The target was a dystroglycan-type cadherin-like domain-containing protein from Massilia.

Target sequence: MSLGTFTKQPIEKLDYDVLYDDWLTPGDGLGVVKVTIDKPGLTSPRQNVSSSALKVWIAGGTDGVTYKVTVTAETDDGRIKQDEFKIKVKEY

Starting nanobody (VHH) sequence: EVQLVESGGGLVQPGRSLTLSCAASGFTFSDDPMGWYRQAPGKQRELVAAIYGDDTDYADSVKGRFTISRDNAKNSIYLQMNSLRPEDTALYYCAAYSKLLGRSYWGQGTQVTVSS

Predicted starting complex, target first:
């Protein structure tokens, strides 16, 4: 599912939240999360995983490039959900 | 140690062609995102071309003139540069993103100079 397109400047290091409350069943929680990026240059230096939310830190990127960030979450009960968002890097 | 080594740069006249090569070692980038970036003196680094699986992306300034390709057997990517212009003068970098390791790698660059 596409979660939208966000803009950042190359020097900024920003956090993006992915919320799973509406998808998770009672008693289940987030387990393993993997973040992938579709072009070199943008990085995810840190991910903070709670039982129902993921905080994805995004850094870097090259001016004028739009990156697709894909998040694959597996729950403790073995459910898997894949979401994506785009980061448009722009120097102002 | 993961290394990306670019080659094929040089001095050429406007309107001519060059092919850049980038060979990766220390890690196999089968269908991982890879690309070519360039930086001219005094300017910001910019994307030239990217390849990820079957998908390609090009800067508007090079569309129709440059072609990125990949040879997974040689762990390499290439940039065919046709109809070169003086504004293509730059240091060209190969870059790769490892989906397995979650990080990007950069080469040291190869110089392309387009001048009469």
């Amino acid at each position: 599912m596409s979660l939208g397109t966000f803009t950042k400047q190359p020097i900024e290091k920003l956090d993006y939240d992915v919320l799973y409350d509406d998808w998770l069943t009672p008693g289940d929680g987030l387990g393993v999360v993997k973040v992938t990026i579709d072009k070199p240059g943008l990085t995810s230096p840190r991910q903070n995983v709670s039982s129902s939310a993921l905080k994805v830190w995004i850094a870097g990127g090259t001016d004028g490039v739009t990156y697709k960030v894909t998040v694959t979450a597996e729950t403790d009960d073995g459910r898997i959900k894949q979401d994506e968002f785009k980061i448009k890097v722009k120097e102002y | 140690e993961v290394q990306l080594v670019e080659s094929g740069g040089g001095l050429v006249q406007p309107g001519r062609s060059l092919t850049l090569s980038c060979a990766a070692s220390g890690f196999t980038f089968s269908d991982d995102p890879m690309g070519w970036y360039r930086q001219a003196p005094g300017k910001q680094r910019e994307l030239v071309a990217a390849i990820y699986g079957d998908d390609t992306d090009y800067a508007d300034s090079v569309k129709g003139r440059f072609t990125i390709s990949r040879d997974n057997a040689k762990n390499s990517i290439y940039l065919q540069m046709n109809s070169l212009r003086p504004e293509d003068t730059a240091l060209y970098y190969c870059a790769a993103y490892s989906k397995l390791l979650g990080r990007s790698y950069w080469g040291q660059g190869t110089q392309v100079t387009v001048s009469s």

All structures and binding outcomes were computational predictions, and none was measured.

## Variant 1

A96F/K99S, in the binder's CDR3 (numbered sequentially along the chain), gave stronger predicted binding than the starting design. Lys99 had packed against target Thr36 and hydrogen-bonded through its backbone to target Lys34, whereas Ser99 only grazed that strand. Position 96 stayed marginal to target Pro40. Elsewhere, binder Tyr37 and Tyr52 gained hydrogen bonds to target Tyr67 and Thr36, respectively, and binder Tyr97 reached target Thr43. The binder may have settled differently, though neither replacement could be credited alone. This variant became the incumbent, the best design so far.

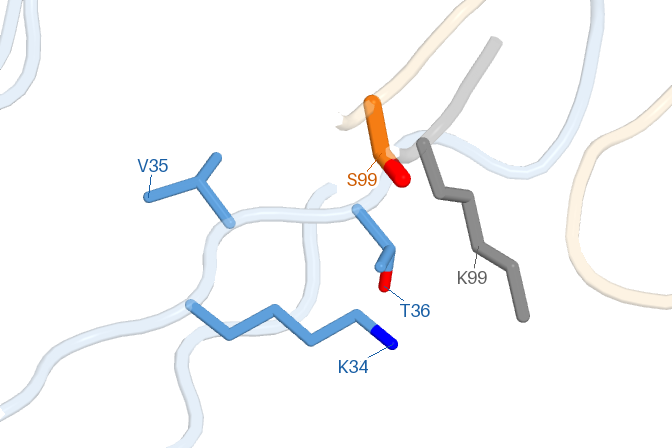
K99S near target Lys34, Val35 and Thr36, with the old binder laid onto the new pose (old side chain gray, new orange, target blue). Dashes in these pictures mark polar contacts in a single prediction; the text counts only contacts that most of the models share.

## Variant 2

With Y97Q/R103I/S104D in CDR3, predicted binding was much weaker than the incumbent's. Tyr97 had lain against target Ile37, Pro40 and Thr43; Gln97 kept only Pro40, while bonding to the backbone of target Leu42. Asp104 lost the serine's hydrogen bond to target Gly41, and Ile103 lost a faint contact with target Thr43. The new polar contact apparently could not offset these losses.

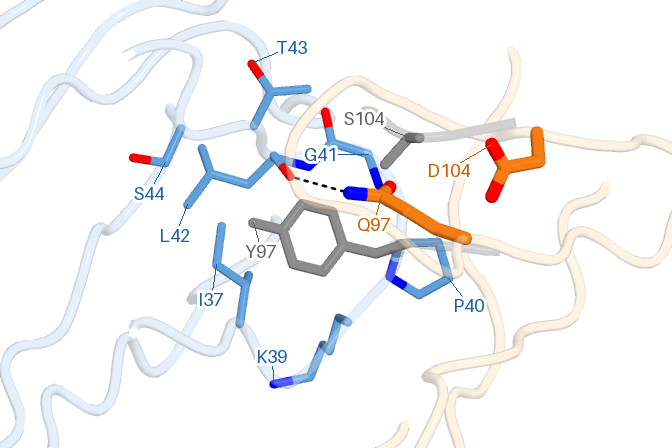
Y97Q and S104D beside target Ile37 and the Lys39–Ser44 loop.

## Variant 3

M34D/Y97F/R103L weakened predicted binding. Phe97 preserved the ring's packing and added target Thr36, while positions 34 and 103 remained peripheral. Binder Gly102 and Ser104 even gained hydrogen bonds to the target backbone, so the contacts did not explain the result. Met34 of CDR1 normally points into a nanobody's core, where a charge could be costly.

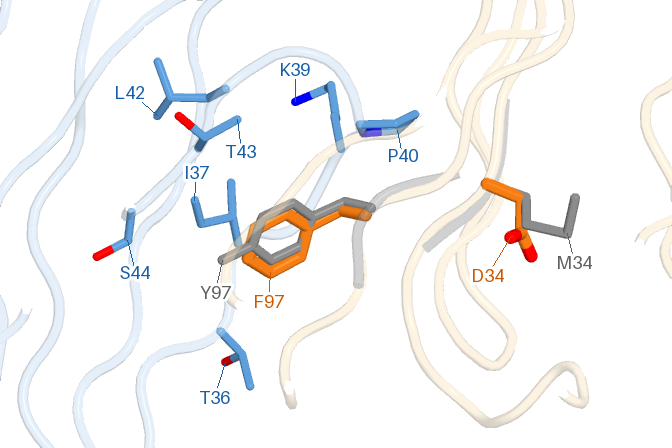
Y97F and M34D with target Thr36, Ile37, Pro40 and Thr43.

## Variant 4

The single CDR3 replacement S104L made predicted binding much stronger. Serine had hydrogen-bonded to the backbone of target Gly41; leucine instead packed against target Pro40 and Gly41, and binder Ser99 settled onto target Thr36. A proline ring followed by glycine offers an accessible, partly nonpolar surface, and covering it was probably worth more than a hydrogen bond that water could also supply. The new incumbent carried A96F/K99S/S104L.

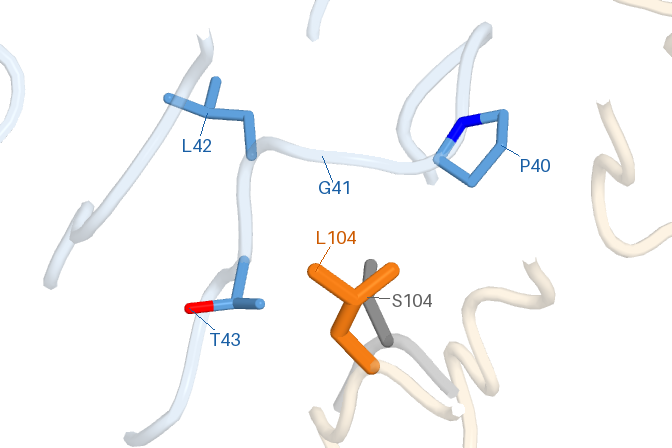
S104L beside target Pro40, Gly41, Leu42 and Thr43.

## Variant 5

Predicted binding was far weaker after A95M/Y97V in CDR3, and the binder could not be placed reliably. In the incumbent, Ala95 sat against target Pro40, while Tyr97 covered target Ile37, Pro40 and Thr43 and bonded to the backbone of target Ser44. Methionine may have crowded the proline, and valine probably lacked the tyrosine's reach.

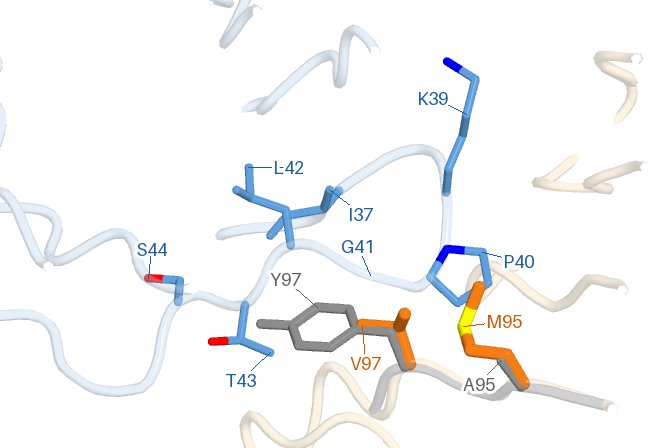
Y97V and A95M laid onto the earlier pose, with target Ile37 and Lys39–Ser44.

## Variant 6

G35W/A50N also led to much weaker predicted binding, with no dependable model of the complex. Gly35 in CDR1 had lightly touched target Pro40, and Ala50 in CDR2 had packed against target Lys39. Both small residues faced the same target loop, so enlarging either could have denied it room.

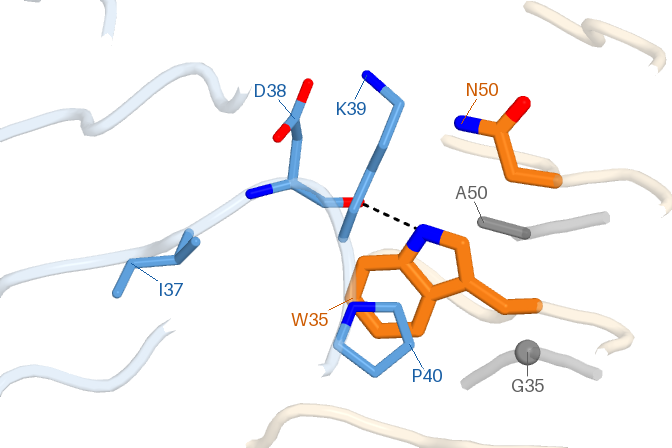
G35W and A50N near target Ile37, Asp38, Lys39 and Pro40.

## Variant 7

For D31L/S99D, predicted binding was much weaker. Position 31 in CDR1 made no persistent contact before or after, and Asp99 packed against target Thr36 as serine had. Binder Pro33 lost its packing with target Pro40, but so modest a change did not readily explain the size of the decline.

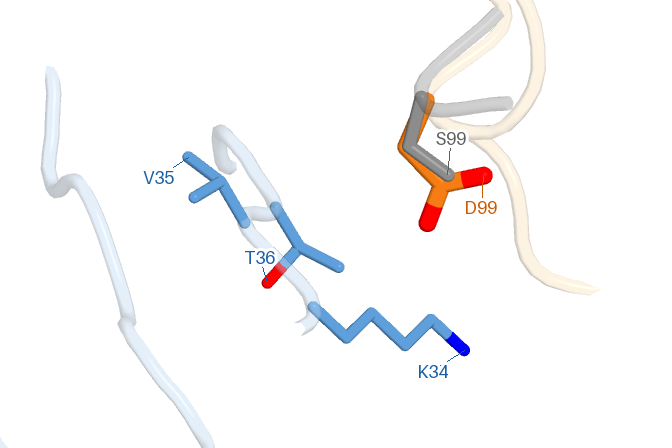
S99D beside target Lys34, Val35 and Thr36.

## Variant 8

F96A/G102R/R103A, all in CDR3, strengthened predicted binding. Gly102 had only skimmed target Thr43, Ser44 and Pro45, whereas the long arginine side chain hydrogen-bonded to target Gln47. Binder Leu104 also extended its packing to target Thr43. Position 96, restored to alanine, still just brushed target Pro40, and position 103 had no lasting contact in either form. The added reach plausibly helped, although it was not tested alone. This variant became the incumbent, carrying K99S/G102R/R103A/S104L.

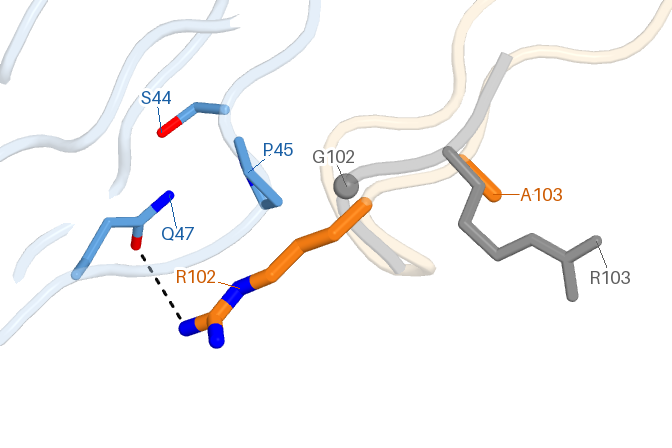
G102R and R103A near target Ser44, Pro45 and Gln47.

## Variant 9

The reversions R102G/L104S produced weaker predicted binding. Gly102 gave up the bond to target Gln47. Ser104 touched target Gly41 and bonded to its backbone, but no longer covered target Pro40 or Thr43. This agreed with the preference for leucine in variant 4, without showing how much each reversion cost.

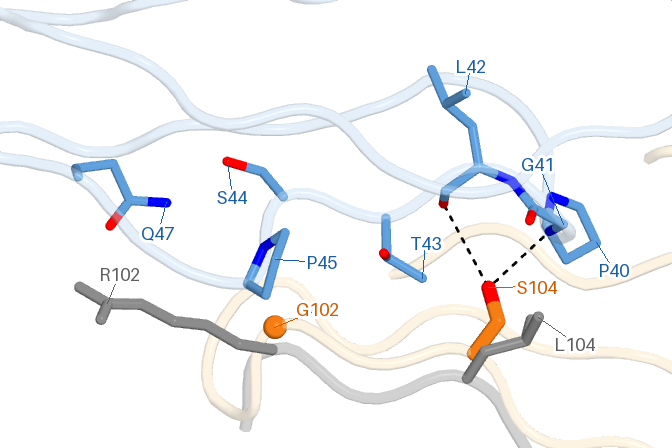
L104S and R102G along target Pro40–Pro45 and Gln47.

## Variant 10

Y97M alone left predicted binding far weaker, and no reliable pose emerged. The replacement removed the ring that had spanned target Ile37, Pro40 and Thr43, along with the hydrogen bond to the backbone of target Ser44. A flexible hydrophobic chain was apparently no substitute for a flat ring with a polar tip.

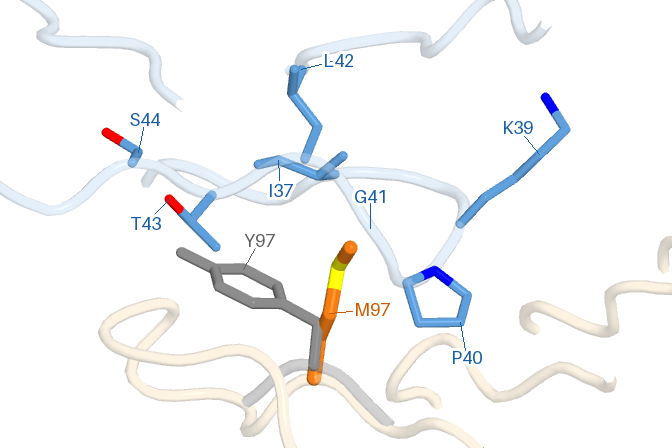
Y97M laid onto the earlier pose, with target Ile37, Pro40, Thr43 and Ser44.

## Variant 11

With Y97F, predicted binding was much weaker, and the binder's placement became uncertain. Phenylalanine lacks only the tyrosine hydroxyl, which suggested that the bond to the target Ser44 backbone mattered. Phe97 had retained a pose in variant 3, whose parent lacked that bond, so the hydroxyl's value may have depended on the surrounding CDR3 sequence.

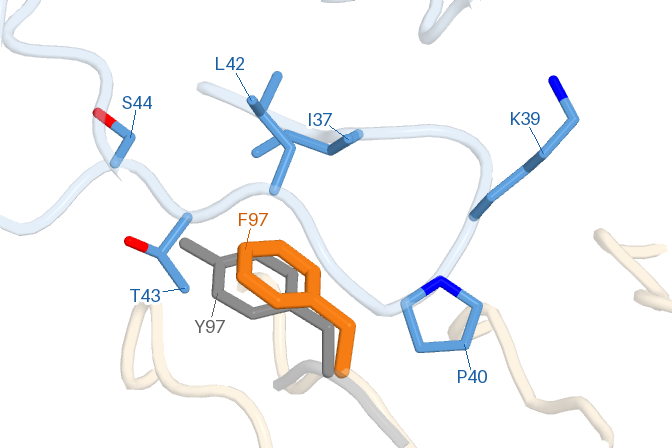
Y97F superimposed on the earlier pose, near target Ile37, Pro40, Thr43 and Ser44.

## Variant 12

D57K/S99T sharply weakened predicted binding and yielded no trustworthy complex. Asp57 in CDR2 had formed a salt bridge with target Lys39, so lysine there would have exchanged attraction for repulsion. That seemed a likelier cause than altering Ser99, which only grazed target Lys34 to Thr36, but the replacements were not separated.

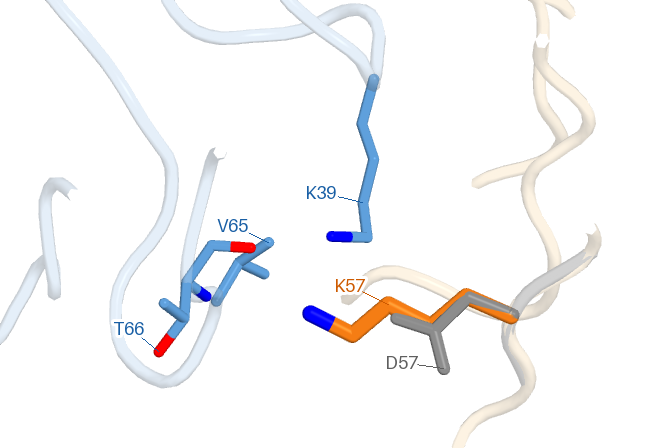
D57K laid onto the earlier pose, with target Lys39, Val65 and Thr66.

## Variant 13

Much weaker predicted binding followed P33Y/L104W, with no convincing pose. Pro33 in CDR1 had fitted against target Asp38, Lys39 and Pro40, and binder Leu104 against target Pro40, Gly41 and Thr43. Large aromatic side chains may have overfilled either site.

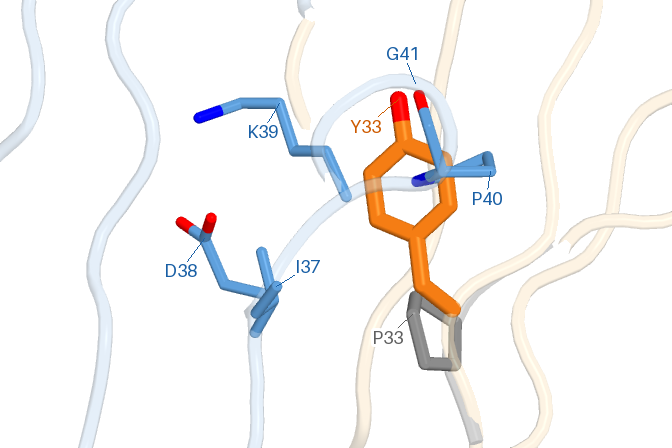
P33Y superimposed on the earlier pose, beside target Ile37–Gly41.

## Variant 14

Y52R/R102G/L104S gave weaker predicted binding. In CDR2, Arg52 kept the tyrosine's packing against target Asp38 and added a hydrogen bond to target Thr36, while binder Asp31 gained a salt bridge with target Lys34. As in variant 9, however, the leucine packing and the bond to target Gln47 disappeared. The new polar contacts apparently did not make up for them.

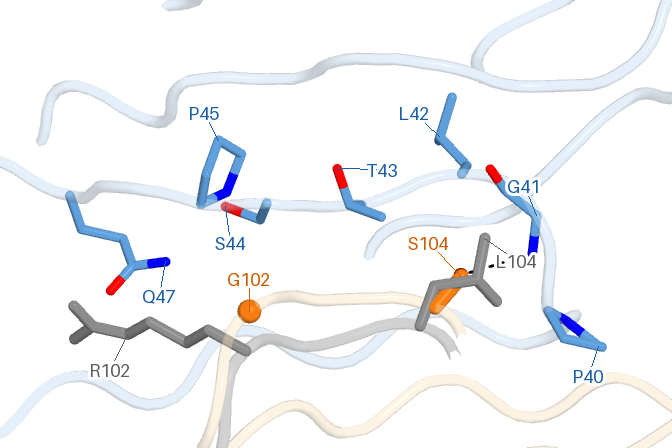
L104S and R102G with target Pro40–Pro45 and Gln47.

## Variant 15

Predicted binding became far weaker with A50P/Y52V/S99R, and the complex could not be modelled with confidence. Binder Ala50 and Tyr52 had packed against target Lys39 and Asp38, respectively. Proline might have distorted the CDR2 strand, valine offered less surface, and Arg99 would have brought positive charge near target Lys34. None of these possibilities was isolated.

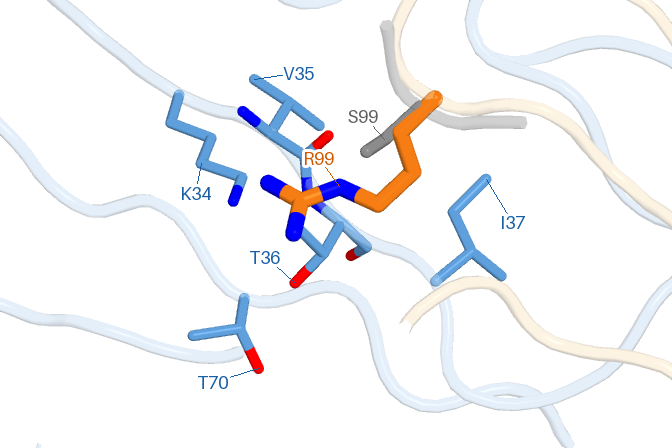
S99R laid onto the earlier pose, with target Lys34–Ile37 and Thr70.

## Variant 16

A50D by itself made predicted binding much weaker, leaving no credible pose. Alanine had packed against target Lys39, so an acid might have seemed a suitable partner. That lysine was already paired with binder Asp57, however, and much of its side chain is hydrocarbon. Position 50 probably lacked the space or solvation for a carboxylate, consistent with the results for variants containing asparagine or proline there.

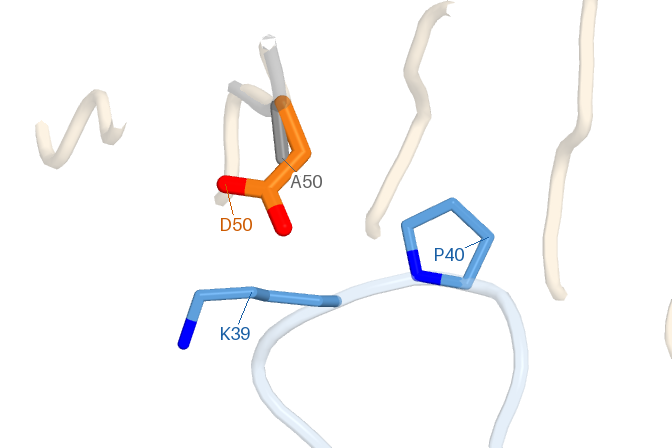
A50D superimposed on the earlier pose, beside target Lys39 and Pro40.

## Variant 17

M34F/Y52Q/L104R resulted in far weaker predicted binding and an unresolved binding mode. Arg104 put a charge where leucine had covered target Pro40, Gly41 and Thr43, and Gln52 removed the ring lying against target Asp38. Binder Met34 had scarcely contacted the target, so phenylalanine may have acted through the nanobody's core. Any of these could have contributed.

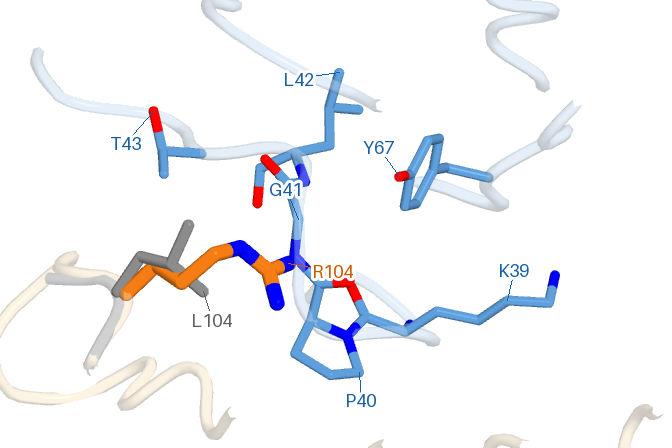
L104R laid onto the earlier pose, with target Lys39–Thr43 and Tyr67.

## Variant 18

With P33Y alone, predicted binding was much weaker, and no pose was well supported. The compact proline had nestled against target Asp38, Lys39 and Pro40; tyrosine probably obstructed that fit or changed the shape of CDR1. This replacement could thus have accounted for variant 13, leaving the effect of L104W unknown.

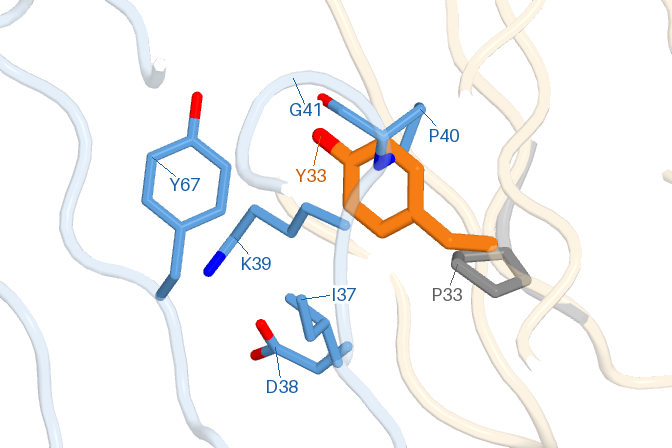
P33Y laid onto the earlier pose, near target Ile37–Gly41 and Tyr67.

## Variant 19

Y52R/R102Q/L104Q weakened predicted binding. Gln102 kept a hydrogen bond to target Gln47, bonded to the backbone of target Ser44 and Pro45, and packed against that proline. Gln104 packed against target Pro40 and Gly41 and bonded to the latter's backbone, but lost target Thr43. Arg52 only brushed target Thr36 to Asp38. The extra hydrogen bonds may not have repaid the lost packing and the cost of stripping water from polar groups.

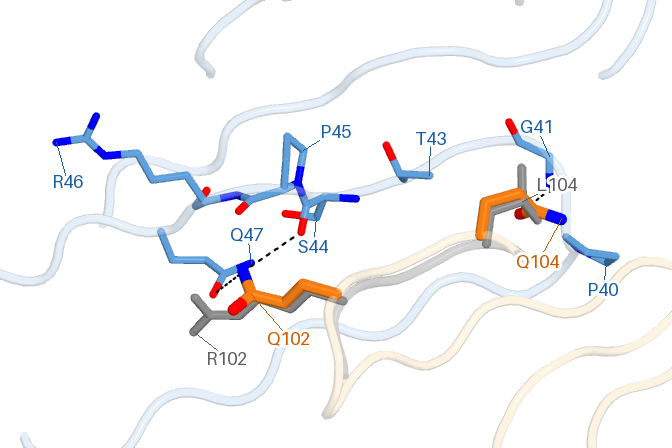
L104Q and R102Q with target Pro40, Gly41 and Thr43–Gln47.

## Final design

Variant 8 was the best design overall. It differed from the start by K99S/G102R/R103A/S104L and had much stronger predicted binding, with a confidently modelled interface.

Final sequence: EVQLVESGGGLVQPGRSLTLSCAASGFTFSDDPMGWYRQAPGKQRELVAAIYGDDTDYADSVKGRFTISRDNAKNSIYLQMNSLRPEDTALYYCAAYSSLLRALYWGQGTQVTVSS

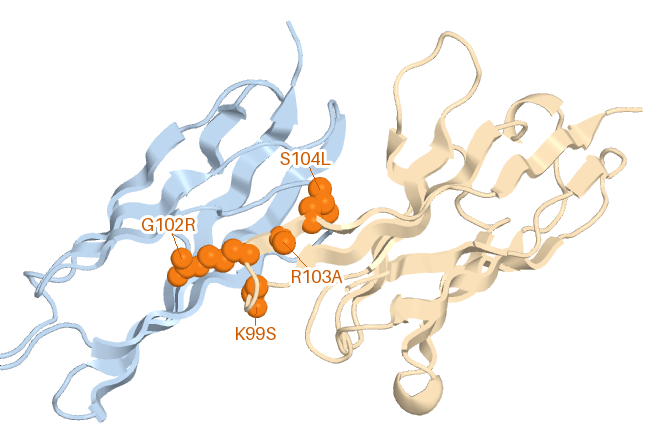
The whole final complex, with the target pale blue, the binder pale orange and side chains differing from the start as orange spheres.

## What the predictions favored

The predictions favored a binder fitted closely around the target loop from Asp38 to Pro45, especially Lys39 and Pro40. Compact binder residues, Pro33, Ala50 and Ala95, lay against this loop, acidic Asp57 paired with target Lys39, and aromatic Tyr52 rested on target Asp38. In the binder framework, Tyr37 hydrogen-bonded to target Tyr67 and the Pro40 backbone, and Leu47 packed against target Lys39 and Val65; neither was varied.

In CDR3, the clearest preferences were for tyrosine at 97, with both ring and hydroxyl, and for nonpolar leucine over serine at 104. Small Ser99 and long Arg102, which reached target Gln47, were favored only as parts of combined replacements.

The predictions argued against bulk at binder position 33, an acid at 50 and the tested substitutes for Tyr97. On less direct evidence, they also disfavored enlarging positions 35 or 95, reversing the charge at 57 and placing charged or amide side chains at 104. Additional hydrogen bonds did not rescue variants that gave up close packing around the target loop.